Design review of a minibinder against an Mrr domain protein

The target is a Flavobacteriales type IV restriction endonuclease Mrr domain-containing protein, possibly just one domain of it: MNHLPIFFNYKEEGADSGYETIQDIFLSWTLRCSEENKENSEYPNLNEYSRRVLLNLIFDDRVPENIVIKSVKTKRQWKLIDLLVEVKTEIDGKTKEYVLNIENKWYTSVRSGQLEKSKEAIIKKYSNENYNLINLIIMPDFEKLDNNLKNISKRLNYKIKVIEEIKEKTNMVKLTGNYLFDEYWFKFY

The starting design is a 67-residue minibinder: MRRFDFLEGLFSPDIVEELEDIAERAGKDDSDEIYDLVYFFSQIVKNNPHKEEMMREFVEVLEDEFR

Predicted complex (target, then binder):
Amino acid sequence: MNHLPIFFNYKEEGADSGYETIQDIFLSWTLRCSEENKENSEYPNLNEYSRRVLLNLIFDDRVPENIVIKSVKTKRQWKLIDLLVEVKTEIDGKTKEYVLNIENKWYTSVRSGQLEKSKEAIIKKYSNENYNLINLIIMPDFEKLDNNLKNISKRLNYKIKVIEEIKEKTNMVKLTGNYLFDEYWFKFY
Amino acid sequence: MRRFDFLEGLFSPDIVEELEDIAERAGKDDSDEIYDLVYFFSQIVKNNPHKEEMMREFVEVLEDEFR
């Protein structure tokens, strides 16, 4: 029997924005769990898996050796941005900062002009800062990816990340014992 | 318990008290969002055999999100 993830198995009129907000909170929480000081022996692998997720969003397959995640600050629903993430990393005492502009597309399609306005807002916010901007669209699987979204993402330089693929590439193989993390990441689709 | 009445019988009273504390410490706008989030989450997990553990973990997520 296929046991669908609870985040995709609930359907009730008027609830779509609430469920997208729950998804944003869980993604936000996952990314914050990646900081070097967030290891928790009660939940083995949670910190490491969260680290792998964040580093995959930033670097794809080209993760620098010995990179440390010093700080992850998140803000939900800032202007037209679903999840804004400020990341401070360190390699051999040298700091690099990243800003992730995340559009979380689990239940809705991208509205006309939405991605453009989101990109403009984040550029304006960080116009005088030394940062590395990463624009992301995060989806549950490739079935939600259509040609219009592909064309827009290429034109605006948004990376498309698929949760199912992230799970594969980050080699998440053991449950953490945290029921929220395990339900979100291991029982997806 | 006016705003969390929908949790009655679904979760242990100590969890409901923690959720009330989080909502009371939050500002007015955040408090309204917390009530909505708790409602939606409770509906997501109400039939899950681990709903109690999941809600306790969600309390921690909310503590972190709204502190």
């Amino acid at each position: 029997m296929n046991h669908l993830p609870i985040f995709f198995n609930y359907k009730e009129e008027g609830a779509d924005s609430g469920y997208e907000t729950i998804q944003d909170i869980f993604l936000s929480w996952t990314l914050r769990c990646s900081e070097e000081n967030k290891e928790n022996s009660e939940y083995p692998n949670l910190n490491e898996y969260s680290r792998r997720v964040l580093l995959n969003l930033i670097f794809d397959d080209r993760v620098p050796e010995n990179i440390v995640i010093k700080s992850v600050k998140t803000k939900r629903q800032w202007k037209l941005i679903d999840l804004l993430v400020e990341v401070k990393t360190e390699i051999d005492g040298k700091t690099k900062e990243y800003v992730l502009n995340i559009e979380n597309k689990w239940y809705t399609s991208v509205r006309s002009g939405q991605l453009e306005k989101s990109k403009e807002a984040i550029i304006k916010k960080y116009s005088n800062e030394n940062y590395n901007l990463i624009n992301l669209i995060i989806m549950p699987d490739f079935e939600k990816l259509d040609n219009n979204l592909k064309n827009i993402s290429k034109r605006l330089n948004y990376k498309i990340k698929v949760i199912e693929e992230i799970k594969e590439k980050t080699n998440m193989v053991k449950l953490t014992g945290n029921y929220l993390f395990d339900e979100y990441w291991f029982k997806f689709y | 318990m006016r705003r969390f009445d929908f949790l009655e019988g679904l979760f242990s009273p100590d969890i409901v008290e923690e959720l009330e504390d989080i909502a009371e410490r939050a500002g007015k706008d955040d408090s309204d969002e917390i009530y909505d989030l708790v409602y939606f989450f409770s509906q997501i997990v109400k039939n899950n055999p681990h709903k109690e553990e999941m809600m306790r973990e969600f309390v921690e997520v909310l503590e972190d999100e709204f502190r």

The site is mostly helical, with a nonpolar patch around target Ile22, Ile25, Phe26 and Leu180, and charge from target Arg32 and Arg76. The binder meets it with its second and third helices. All structures here are modeled, so every binding effect is a prediction, not a measurement. Each candidate carries substitutions in the parent sequence, the best binder up to that point, and is compared with it.

The first candidate combines p.Gln43Lys, p.Met54Leu, p.Arg56Leu and p.Asp64Glu, and predicted binding is about unchanged. Leu54 covers target Tyr179, Leu180 and Glu183 as methionine did, while position 56 has no lasting contact either way. Lys43 settles against target Tyr10, and Glu64 keeps the salt bridge to target Arg32 and adds one to Lys38. These additions bring no net gain, so the starting design remains the parent.

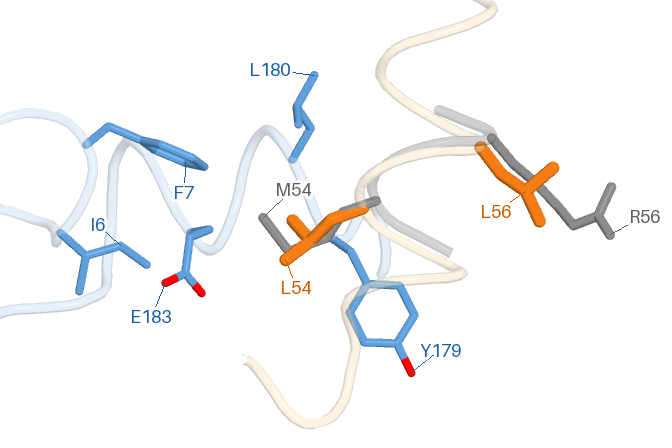
Binder p.Met54Leu and p.Arg56Leu with target Tyr179, Leu180 and Glu183; in close-ups, old side chains are gray, new ones orange and target residues blue. Here and below, any dashes link polar atoms that lie close in one sampled model; the text follows the consensus of the predictions, so the two can differ.

Together, p.Glu33Asp, p.Phe40Thr, p.Val61Trp and p.Glu65Tyr are predicted to be very harmful. The candidate has no reliable placement on the target. In the parent, Glu33 pairs with target Arg76, and Glu65 with both Arg32 and Arg76. Shortening one acid and removing the other may undo those pairings, though bulk at 61 or the change at 40 could also contribute.

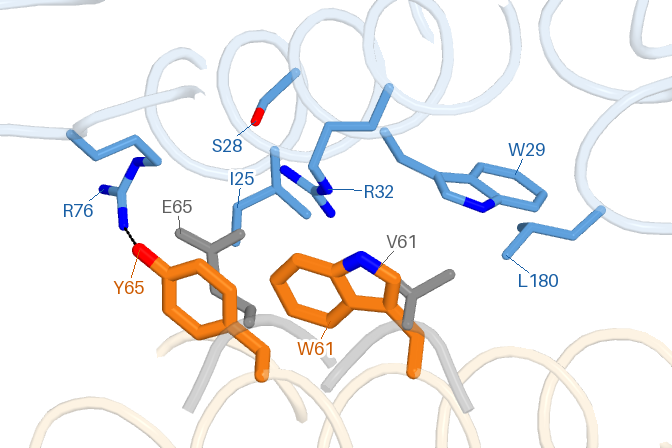
Binder p.Glu65Tyr and p.Val61Trp with target Trp29, Arg32 and Arg76.

On its own, p.Phe41Tyr is expected to hurt. Tyrosine keeps phenylalanine's contacts with target Phe26 and Leu180 and adds Ile22, but binder Ile44 loses target Tyr19 and Ile22, and binder Met54 loses target Leu180. The extra hydroxyl probably suits this oily patch poorly and disturbs neighboring packing.

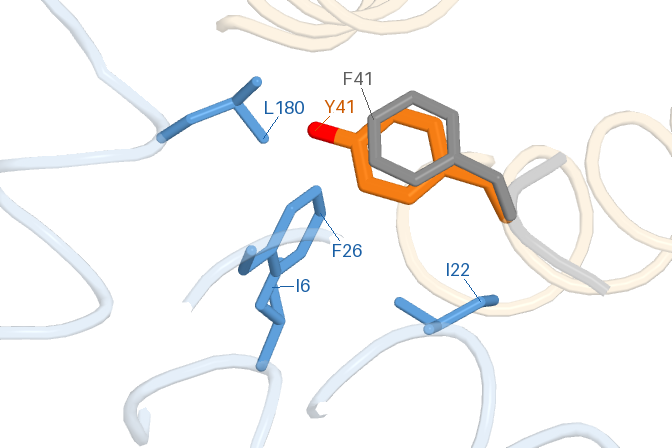
Binder p.Phe41Tyr with target Ile22, Phe26 and Leu180.

The substitution p.Leu37Tyr is predicted to be harmless, without being helpful. Like leucine, tyrosine lies against target Thr21, Ile22 and Ile25, and it also hydrogen bonds to Arg76. Other contacts come and go, with binder Phe58 leaving target Ile22. The position apparently has room for a ring, but the parent keeps leucine.

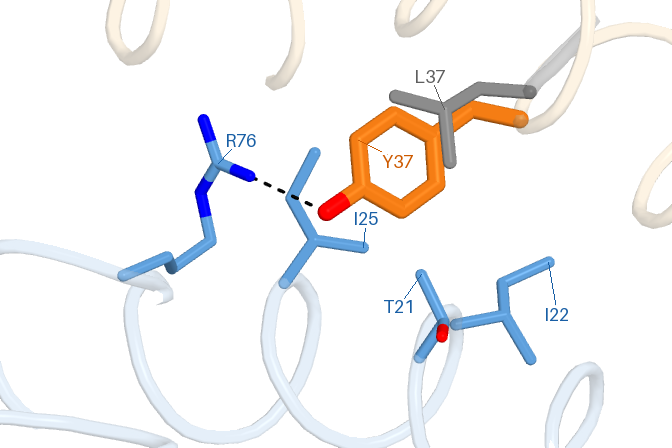
Binder p.Leu37Tyr with target Thr21, Ile22, Ile25 and Arg76.

With p.Arg25Glu, p.Ala26Lys, p.Phe40Ala and p.Arg67Ala, predicted binding is stronger. Only position 40 touches the target consistently: phenylalanine lay on target Ala15 and Gly18, whereas alanine sits on Gly18 and Tyr19. Binder Asn48 also gains a hydrogen bond to target Glu183, although binder Ile44 and Phe58 lose target Ile22. A small side chain may let the helices seat better, but no substitution is tested separately. All four enter the parent sequence.

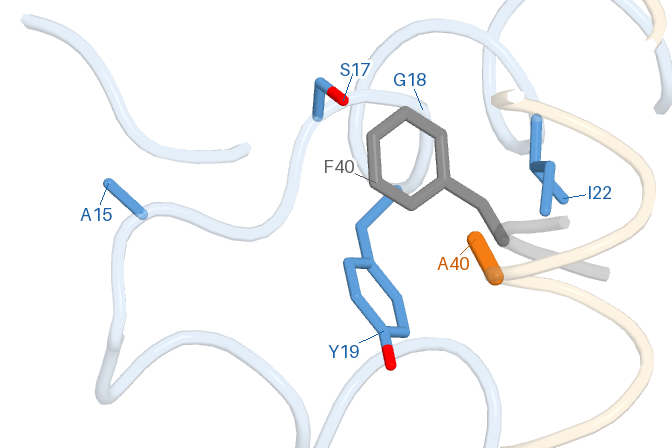
Binder p.Phe40Ala with target Ala15, Gly18 and Tyr19.

A candidate carrying p.Phe41Trp, p.Asn48Gln, p.His50Asn and p.Glu65Trp is expected to bind far more weakly. The binder shifts, and Trp41 gives up target Phe26 and Leu180. Gln48 loses the hydrogen bond to target Glu183, and Asn50 loses the contact with Tyr179. Trp65 lies on target Ile25, Trp29 and Leu180, without glutamate's salt bridges. Any of these losses could matter, and the parent stands.

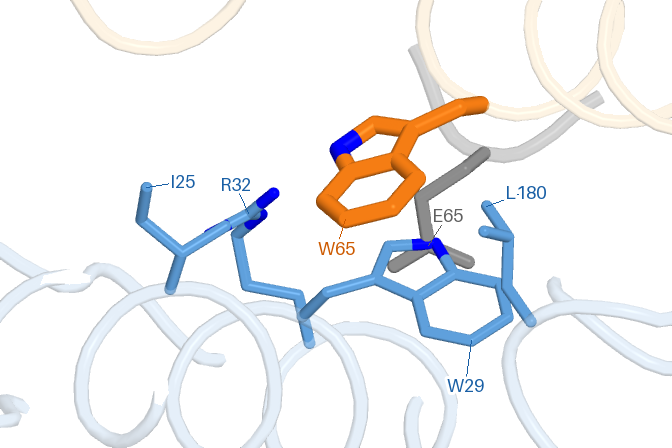
Binder p.Glu65Trp with target Ile25, Trp29, Arg32 and Leu180, the old binder laid onto the new pose.

Combining p.Phe41His, p.Ile44Phe, p.Glu65Gln and p.Phe66Gln is expected to hurt badly, and no dependable pose emerges. Histidine puts polar atoms where Phe41 met target Phe7, Phe26 and Leu180. A ring at 44 may crowd target Ile6 and Phe7, and Gln65 lacks the charge that paired with the target arginines. Their separate effects are unknown.

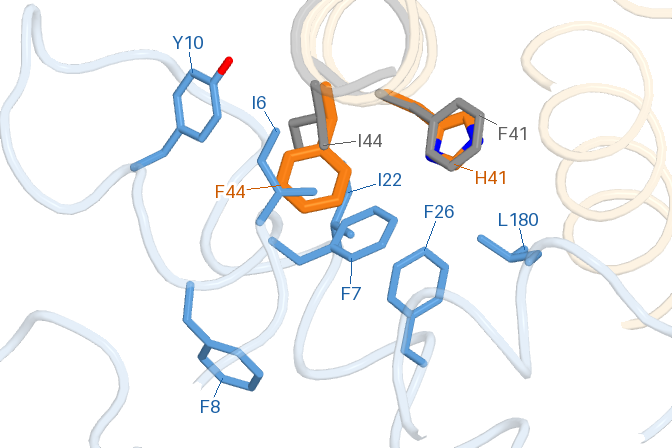
Binder p.Ile44Phe and p.Phe41His with target Ile6, Phe7, Phe26 and Leu180, the variant laid onto the earlier pose.

Predicted binding is weaker with p.Val61Met. Valine rests on target Trp29, and methionine extends to Ile25, Phe26 and Leu180 as well, while binder Asn48 loses its hydrogen bond to target Glu183. The longer chain may wedge into the interface at a cost that outweighs its added packing.

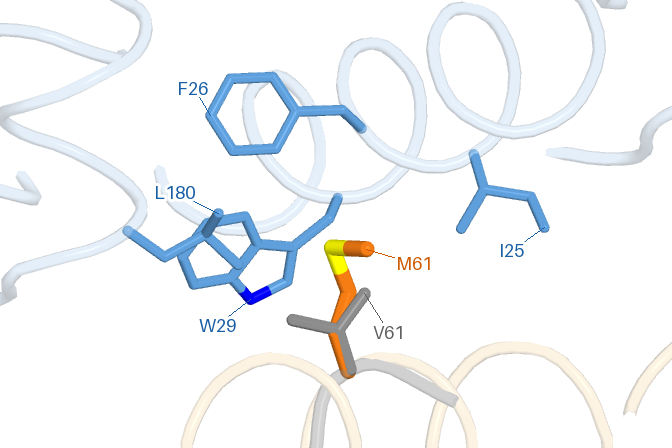
Binder p.Val61Met with target Ile25, Phe26, Trp29 and Leu180.

The single substitution p.Val45Leu is predicted to be harmful. Valine touches target Phe7, but leucine makes no lasting target contact, and the hydrogen bond from binder Asn48 to target Glu183 disappears. Valine's compact branched shape seems the better fit, and the parent retains it.

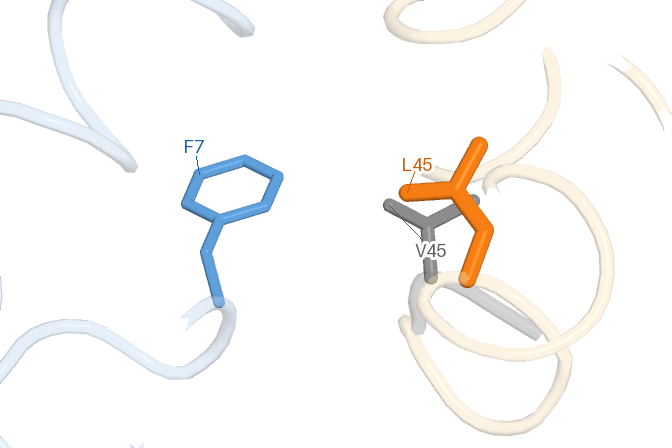
Binder p.Val45Leu with target Phe7.

The set p.Glu33Gln, p.Asp36Tyr, p.Ala40Ile and p.Glu57Leu makes predicted binding much weaker. Its placement is too uncertain to read contacts from. The parent's Glu57 hydrogen bonds to the backbone of target Tyr179 and Leu180, which a leucine side chain cannot do. Losing the charge at 33 and adding bulk near target Gly18 are other plausible costs.

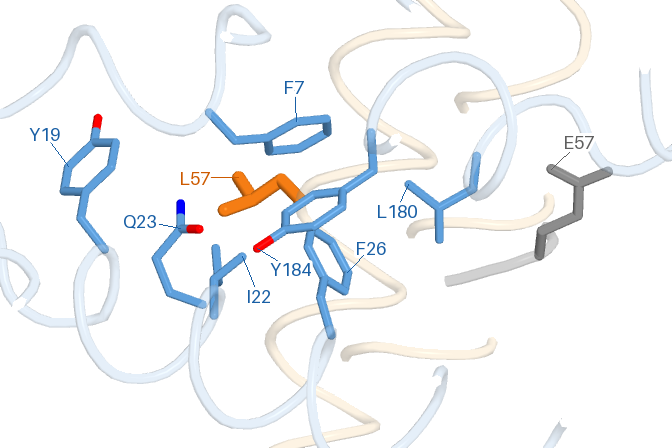
Binder p.Glu57Leu with target Phe26 and Leu180, the variant laid onto the earlier pose.

By itself, p.Phe41Leu is predicted to be helpful. Leucine keeps target Phe7 and Leu180 and trades Phe26 for Ile22. Binder Phe58 regains target Ile22, and binder Glu33 now touches target Thr21. Taken with the tyrosine result, this suggests that the pocket prefers a moderately sized, wholly nonpolar side chain. Leu41 joins the parent sequence.

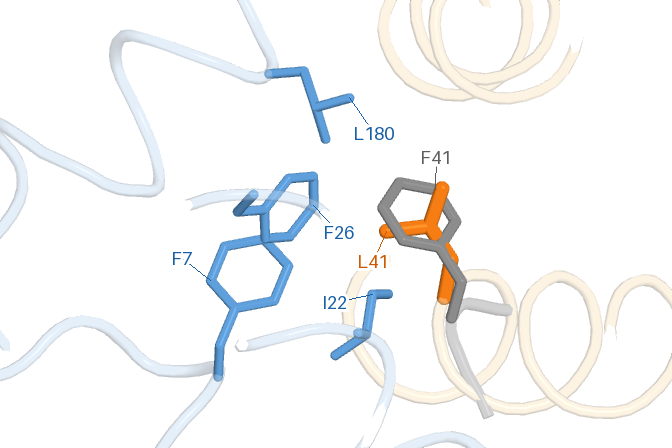
Binder p.Phe41Leu with target Phe7, Ile22, Phe26 and Leu180.

Tested alone, p.Gln43Lys leaves predicted binding essentially level. Glutamine grazes target Tyr19, and lysine only brushes Tyr10 and Tyr19. This edge position seems to contribute little, and glutamine stays.

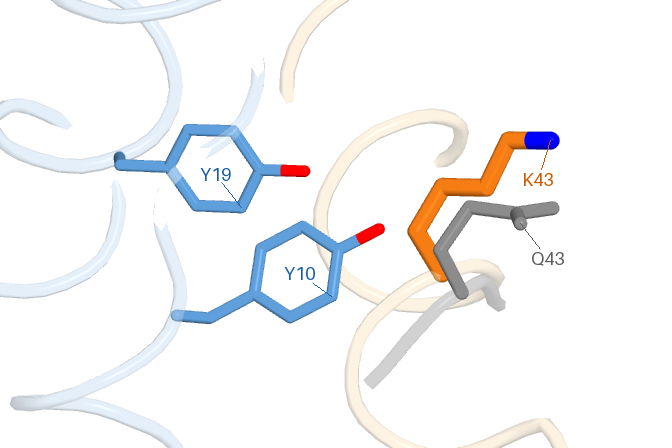
Binder p.Gln43Lys with target Tyr10 and Tyr19.

For p.Asp64Gln, the expected effect is neutral. The salt bridge to target Arg32 becomes a hydrogen bond. A polar partner may be enough here, perhaps because binder Glu65 also pairs with that arginine in the parent, which keeps Asp64.

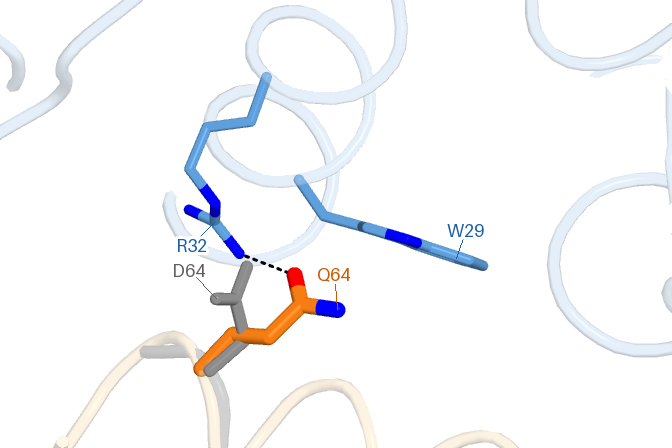
Binder p.Asp64Gln with target Trp29 and Arg32.

Introducing p.Ala40Gly, p.Gln43Met, p.Glu57Lys and p.Phe66Ile is predicted to do substantial harm. Lys57 still touches target Asn178 and Leu180 but forfeits the backbone hydrogen bonds, as expected when a donor replaces an acceptor. Gly40 only skims target Tyr19, and binder Leu41 loses target Ile22 and Leu180. Positions 43 and 66 have little contact before or after. The changes at 57 and 40 are the likelier causes, though neither is isolated.

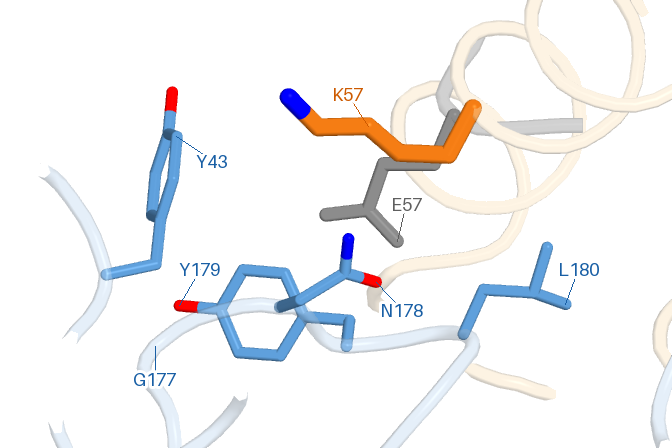
Binder p.Glu57Lys with target Asn178, Tyr179 and Leu180.

With p.Glu33Lys, p.Glu57Pro, p.Phe58Trp and p.Glu65Ser, predicted binding is far weaker, and the model finds no convincing pose. The acids that engaged target Arg32, Arg76 and the backbone at Tyr179 and Leu180 are gone. Proline may also distort the binder's third helix, and tryptophan may overfill the space by target Ile22 and Phe26.

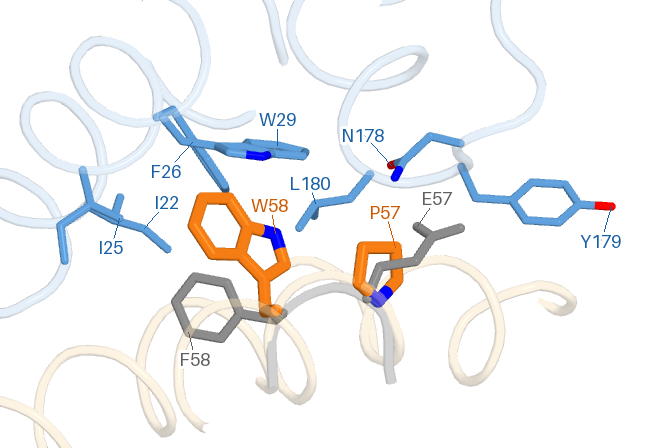
Binder p.Phe58Trp and p.Glu57Pro with target Ile22, Phe26, Tyr179 and Leu180, the variant laid onto the earlier pose.

The best design overall carries p.Arg25Glu, p.Ala26Lys, p.Phe40Ala, p.Phe41Leu and p.Arg67Ala. Its interface is modeled with confidence, and its predicted binding is far stronger than the starting design's.

Its sequence is: MRRFDFLEGLFSPDIVEELEDIAEEKGKDDSDEIYDLVYALSQIVKNNPHKEEMMREFVEVLEDEFA

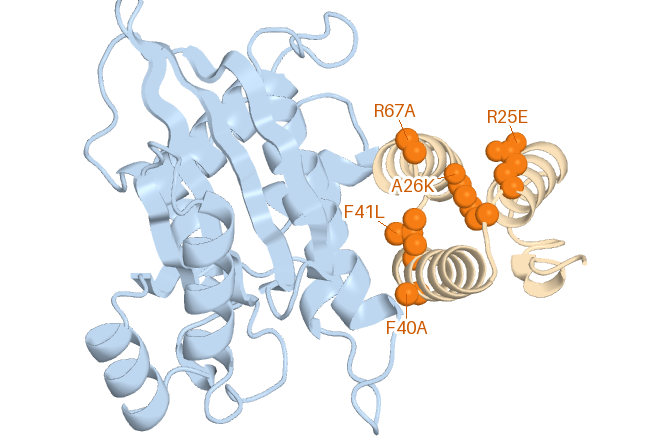
The final complex, with the target pale blue, the binder pale orange and side chains that differ from the start as orange spheres.

The predictions favor a nonpolar core that fits without crowding. Binder Leu37, Leu41, Ile44, Met54 and Phe58 cover the target surface formed by Ile6, Phe7, Ile22, Ile25, Phe26 and Leu180. Single substitutions support leucine over phenylalanine or tyrosine at 41, and valine over the longer residues tried at 45 and 61. Alanine at 40, facing target Gly18, has support only as part of a group.

Around that core, the predictions favor keeping binder Glu33 and Glu65 opposite the target arginines, Glu57 against the backbone of target Tyr179 and Leu180, and Asn48 beside target Glu183, although these were only ever replaced in combination. Binder positions 37, 43 and 64 tolerate the changes tried. What the models disfavor is extra bulk or polarity at 41, longer chains at 45 and 61, and combinations that remove those glutamates.